Q: One leucine stands out at this site, projecting from a target strand into a cluster of binder side chains. The target is alanine--tRNA ligase from Gammaproteobacteria, possibly just one domain, and the binder is a 94-residue minibinder.

Target sequence: MKNKLGRAVILLGSVHEDKVVLVAGVTKDLTGQLKAGDLMKQAAAAVGGKGGGRPDMAQGGGVDAGALDSALALAVPFVEQGI

Starting binder: SLTIRFEDGTKIKLDKGDASAKREIIKKGKRRLLVLTIRFGNFAAVFINIYDEDEPEPPVGPGMTFLDKDDNVLATAKDAKEALEALRKLPANQ

How do they fit together?

A: All structures and binding effects here are computed, with nothing measured experimentally. That leucine is target L12, surrounded by binder F6, I12, F43, A45 and F47. The binder's fifth strand and the loop before it pair with the target backbone from R7 to V15, while its third, fourth and fifth strands meet a helical surface that includes target L72, V76 and V79.

Q: Is binding preserved with the binder replacements N42→V/A45→T?

A: No, predicted binding is reduced. In the loop, valine keeps the backbone pairing with target V15 but lacks asparagine's additional hydrogen bond. On the fifth strand, threonine bonds to the backbone of target L11, while binder F47 loses target L12. Either loss could matter, and the start remains the running best.

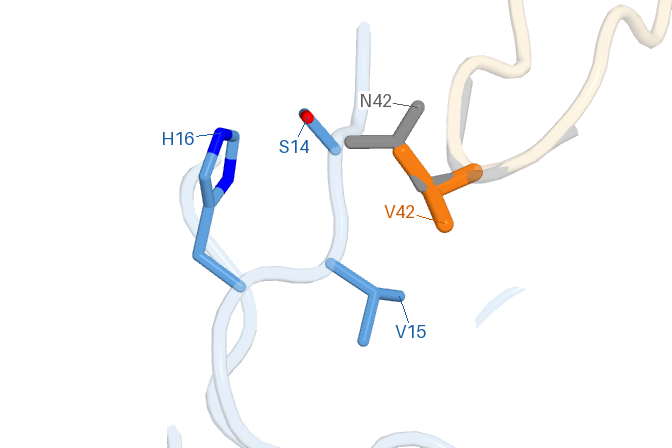
Binder N42→V beside target S14, V15 and H16, with the old side chain gray, the new one orange and target residues blue. These views use one predicted model apiece and draw its polar contacts as dashes; the text goes by what most predictions agree on, which may be fewer bonds.

Q: How does predicted affinity change with E7→I/F47→D?

A: It falls. Binder loop position 7 lets go of target M1, and aspartate at 47 reaches only target I10, where phenylalanine spans I10 and L12. A short, charged side chain probably suits this hydrophobic patch poorly.

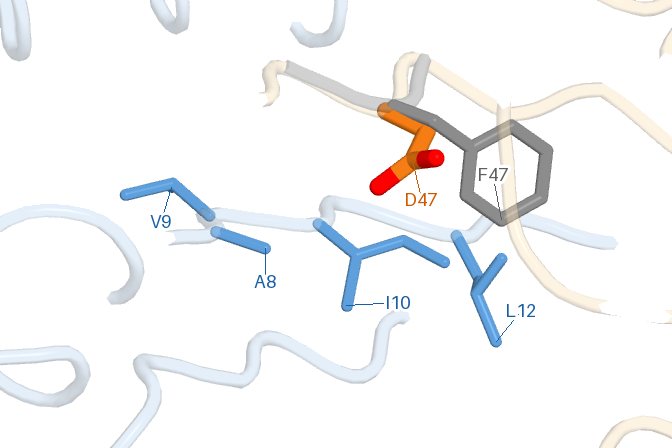
Binder F47→D with target A8, V9, I10 and L12.

Q: I12→K/I26→Q: keep or toss?

A: Toss; predicted binding worsens. Lysine on the second strand trades contact with target L12 for a hydrogen bond to target S14, and binder F6 also loses that leucine. Glutamine on the third strand only grazes target V76, against which isoleucine rests. The polar gain apparently fails to repay the lost hydrophobic contact.

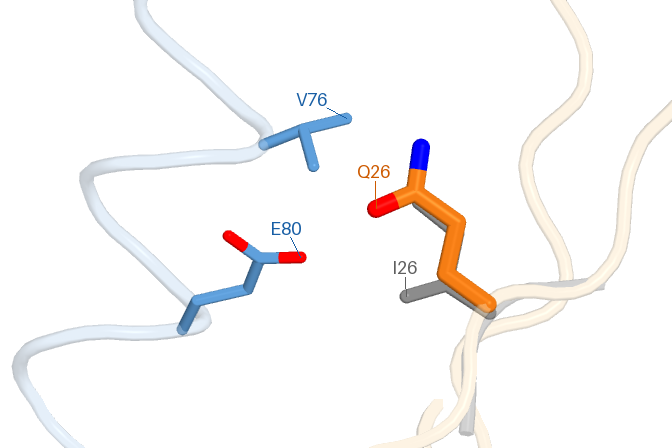
Binder I26→Q near target V76 and E80.

Q: What does E7→L/A44→F do to binding?

A: It is predicted to weaken it. Phenylalanine on the fifth strand reaches target L68 and L72, but the salt bridge from binder R39 to target D69 disappears, as does binder A45's contact with target L12. Leucine at 7 hardly meets target M1. The ring may be too bulky to fit without disturbing its neighbors.

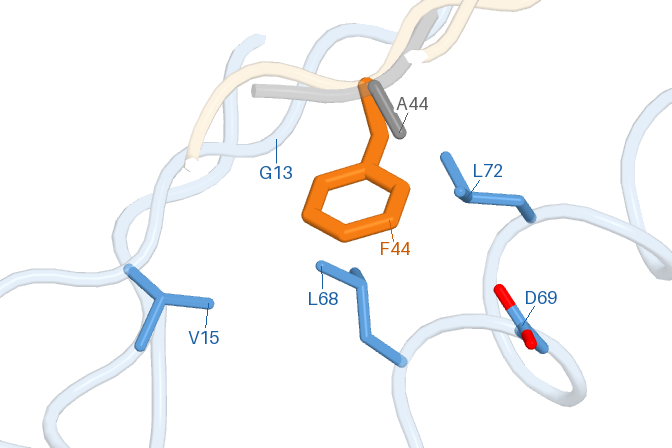
Binder A44→F among target G13, V15, L68, D69 and L72.

Q: Does E7→I/I26→V make the binder stickier?

A: No, less sticky in the prediction. Position 7 again loses target M1, the shorter valine only brushes target V76, and binder K28 no longer lies against target E80. Isoleucine's extra reach at 26 may help, though the two replacements cannot be separated.

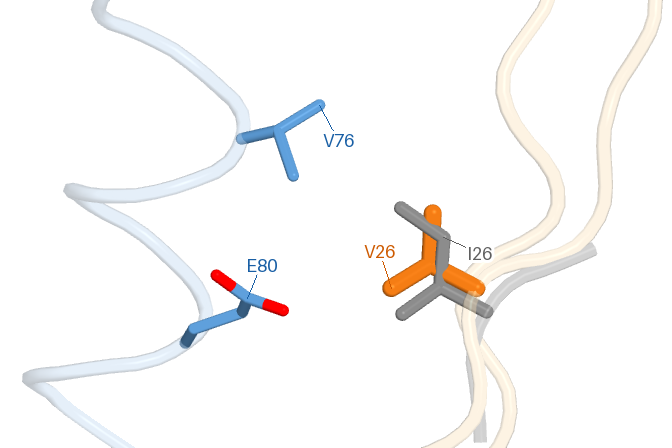
Binder I26→V near target V76 and E80.

Q: Does binding hold up with K28→Y/P62→R?

A: No, modelled binding is reduced. Tyrosine on the third strand still touches target E80 and hydrogen-bonds to it, though lysine's bond to its backbone goes. Arginine in the loop meets target I10, as proline does. Such similar contacts don't explain the decline.

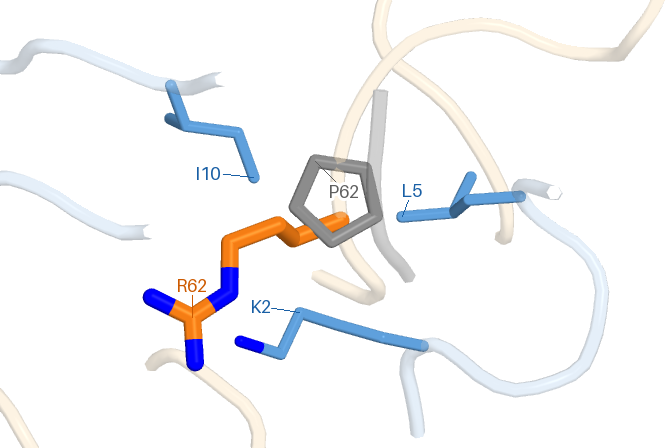
Binder P62→R with target K2, L5 and I10.

Q: Describe the change in predicted affinity from F6→Y/A45→L.

A: Predicted affinity falls. Tyrosine on the first strand loses phenylalanine's contact with target L12. Leucine at 45 keeps its own, but binder F47 exchanges target L12 for A8, and binder V46 and P62 lose target L11 and I10, respectively. A larger residue at 45 may crowd the cluster.

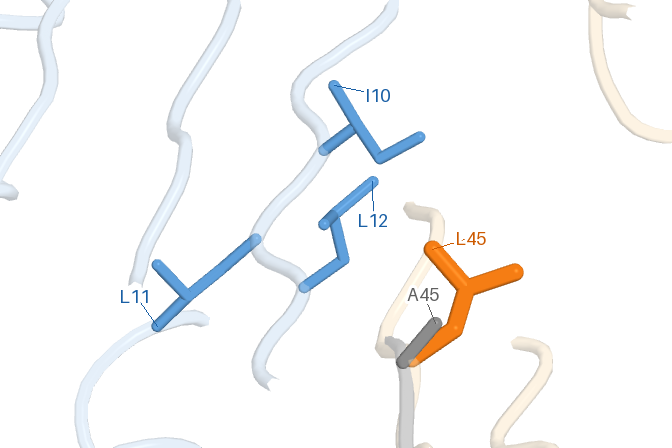
Binder A45→L beside target I10, L11 and L12.

Q: E7→D/F47→L: keep or toss, binding-wise?

A: Toss; computed binding worsens. Aspartate retains the charge at 7 but not the contact with target M1. Leucine at 47 touches target I10 without reaching L12, and binder V46's side chain loses target L11. Hydrophobicity alone seems insufficient at 47.

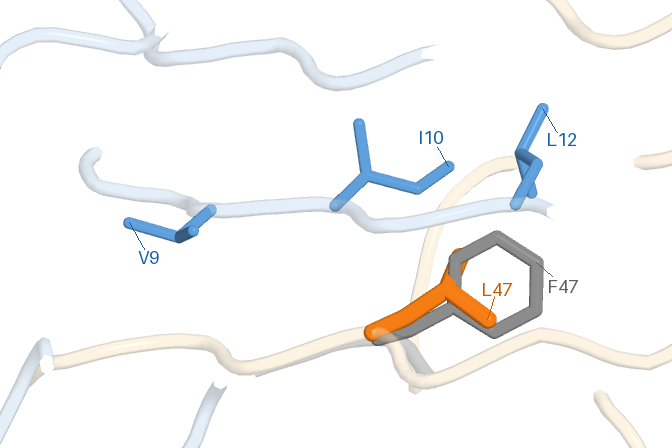
Binder F47→L with target V9, I10 and L12.

Q: What does R31→H/N49→S do to binding?

A: It strengthens predicted binding, and both replacements enter the running best. Binder R31, on the fourth strand, sits close to the likewise positive target R7. Histidine, mostly neutral, settles against target I83. Serine on the fifth strand gives up asparagine's hydrogen bond to the backbone of target L5. Relief of repulsion is a plausible cause, although neither replacement appears alone.

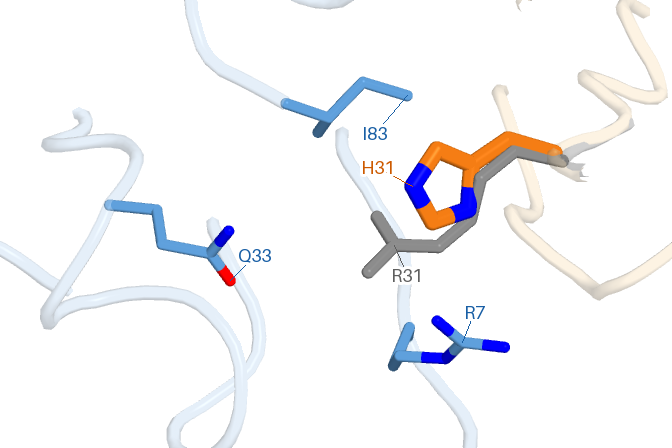
Binder R31→H near target R7, Q33 and I83.

Q: Does A44→N/V46→L make this running best stickier?

A: No, it is predicted to be about equally sticky, so neither is carried forward. Both fifth-strand positions keep their backbone pairing. Asparagine adds contact with target L68, while leucine retains target L72 but loses side-chain contact with L11, and binder A45 loses target L12. Gains and losses may cancel.

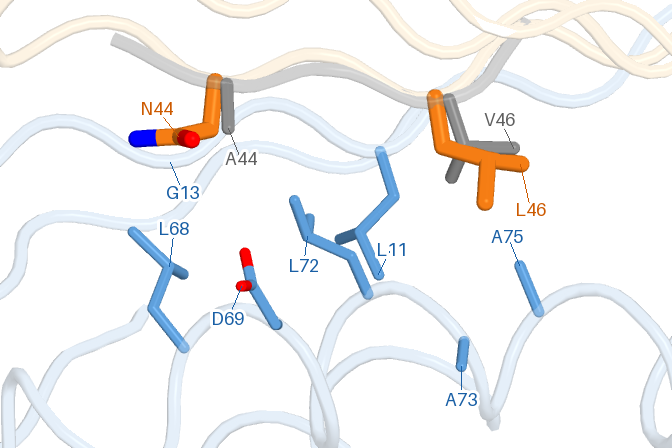
Binder A44→N/V46→L with target L11, G13, L68 and L72.

Q: Is binding preserved in the N42→T/A45→R variant?

A: No, predicted binding is greatly reduced. Threonine keeps both kinds of hydrogen bond to target V15. Arginine stretches across target I10 and L12, while binder F47 leaves that leucine for target L5 and A8. This suggests crowding again, now with a charge in a hydrophobic patch, though threonine may contribute.

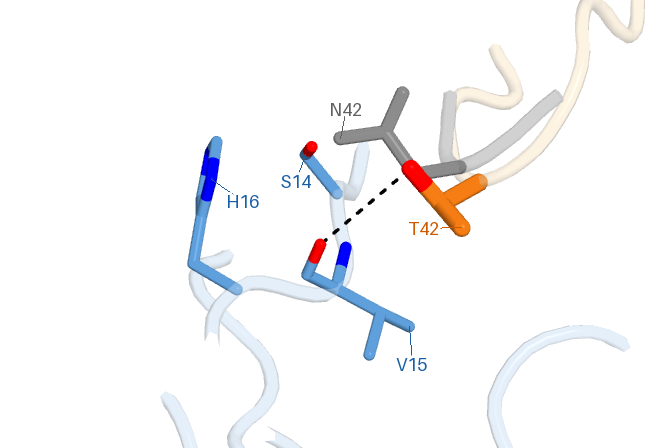
Binder N42→T beside target S14, V15 and H16.

Q: What happens to predicted affinity with A45→L/F47→H?

A: It falls sharply. Leucine spans target I10 and L12, but the more polar histidine holds only I10, and binder F43 loses target L12 too. A salt bridge in the running best, from binder D52 to target R7, also goes. Bulk at 45 appears to be no substitute for phenylalanine at 47.

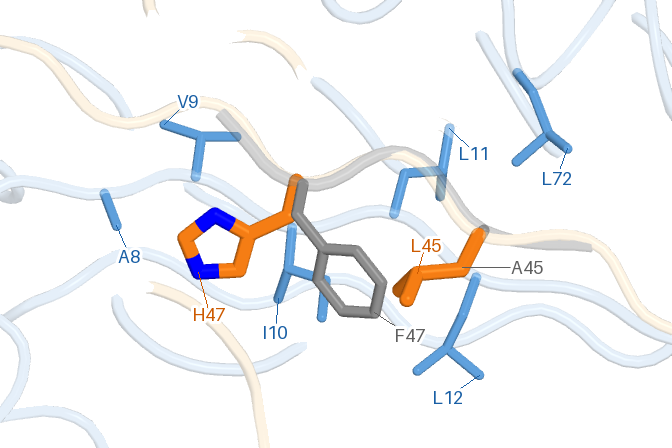
Binder A45→L/F47→H with target A8 through L12 and L72.

Q: A44→Q/D52→S: keep or toss?

A: Keep; predicted binding improves, and both join the running best. Alanine at 44 offers only backbone pairing with target G13. Glutamine retains that, lies against target L68 and L72, and hydrogen-bonds to target D69. Its flexible stem and polar tip seem suited to this mixed surface. Serine, farther along the fifth strand, gives up the salt bridge to target R7, and its own effect is unresolved.

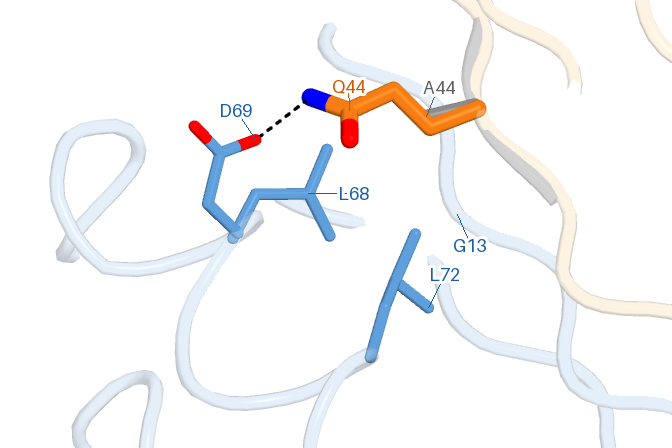
Binder A44→Q among target G13, L68, D69 and L72.

Q: What does I12→Y/K28→E do to binding?

A: It greatly weakens predicted binding. Tyrosine keeps target L12 and adds V23, but glutamate drops lysine's hydrogen bond to the backbone of target E80 and brings two negative charges together. Binder I48 also loses side-chain contact with target V9. Repulsion is a likely contributor, though tyrosine's bulk could matter too.

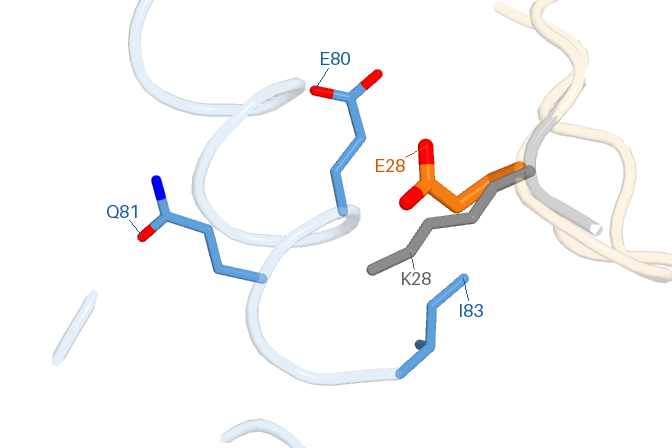
Binder K28→E near target E80, Q81 and I83.

Q: Does K13→M/N42→H make the binder stickier?

A: No, it is expected to be less sticky. On the second strand, methionine rests against target H16, which lysine only skims, and bonds to it through the binder backbone. Histidine at 42 stays paired with target V15 but lacks asparagine's extra hydrogen bond, a loss that may outweigh those gains.

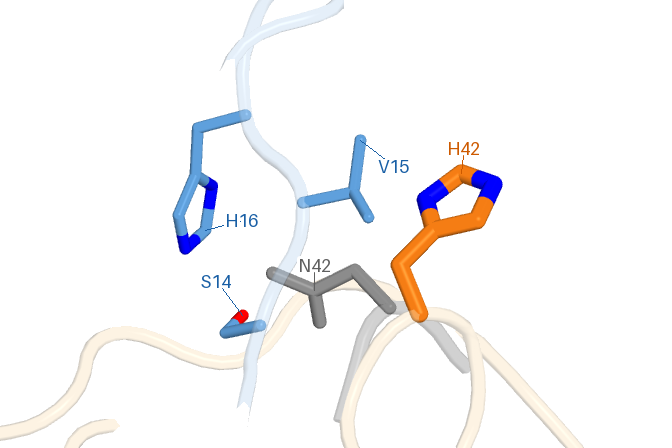
Binder N42→H beside target S14, V15 and H16.

Q: Is binding preserved with Q44→A/D71→G?

A: No, computed binding is reduced. Returning to alanine removes the contacts with target L68, D69 and L72, and binder I48's side chain loses target V9 and V79. Binder loop position 71 has no lasting target contact either way. This supports a role for glutamine, although glycine might also loosen the loop.

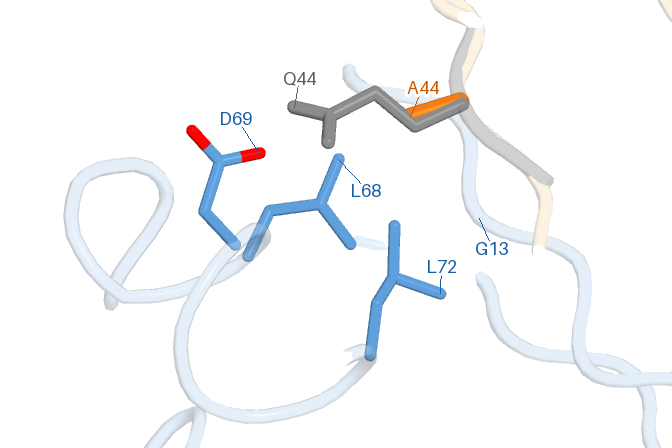
Binder Q44→A among target G13, L68, D69 and L72.

Q: Describe how predicted affinity responds to H31→Y/F43→P.

A: It drops steeply. Tyrosine touches target I83 just as histidine does, but proline on the fifth strand loses phenylalanine's contact with target L12. Binder F47 loses that leucine too, and binder N42's backbone pairing with target V15 breaks. Proline, with its constrained backbone and no amide hydrogen, probably distorts the strand.

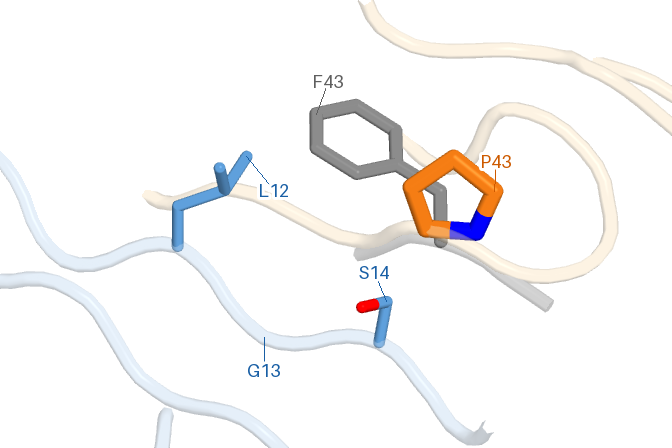
Binder F43→P with target L12, G13 and S14.

Q: N42→T/F47→Y: keep or toss?

A: Toss; predicted binding is far worse. Threonine preserves the hydrogen bonds to target V15, while tyrosine keeps target I10 but loses L12. Its hydroxyl may fit poorly there. However, both trials containing T42 fare very badly, so threonine may share the blame.

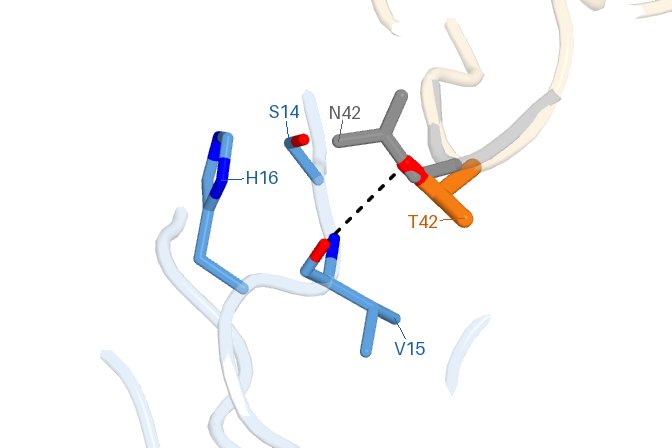
Binder N42→T with target S14, V15 and H16.

Q: Which design is best overall?

A: The one carrying R31→H/A44→Q/N49→S/D52→S. It is predicted to bind far better than the start, and its interface is modelled with confidence.

Final binder: SLTIRFEDGTKIKLDKGDASAKREIIKKGKHRLLVLTIRFGNFQAVFISIYSEDEPEPPVGPGMTFLDKDDNVLATAKDAKEALEALRKLPANQ

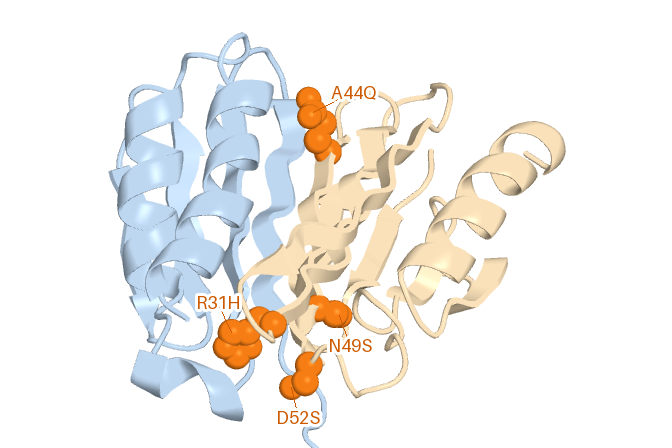
The final complex, with the target pale blue, the binder pale orange and side chains that differ from the start as orange spheres.

Q: What does this target want from a binder?

A: The predictions favor an unbroken strand pairing, made by binder positions 42, 44, 46, 48 and 50, with hydrophobic side chains on both faces. Around target L12, they favor binder F6, I12, F43 and F47, with a small alanine at 45. Against the helical surface, binder I26, L33, V35, V46, I48 and I50 supply the nonpolar contact.

At the edges, they favor asparagine at binder 42, a long, neutral hydrogen-bonding side chain such as glutamine at 44, and histidine over arginine at 31, near target R7. Positive binder K28 and R39 complement target E80 and D69.

Because replacements come in pairs, individual preferences remain inferences. Still, the predictions argue against proline in the pairing strand, like charges facing each other, bulk at binder 45, and anything that takes binder F47 away from target L12.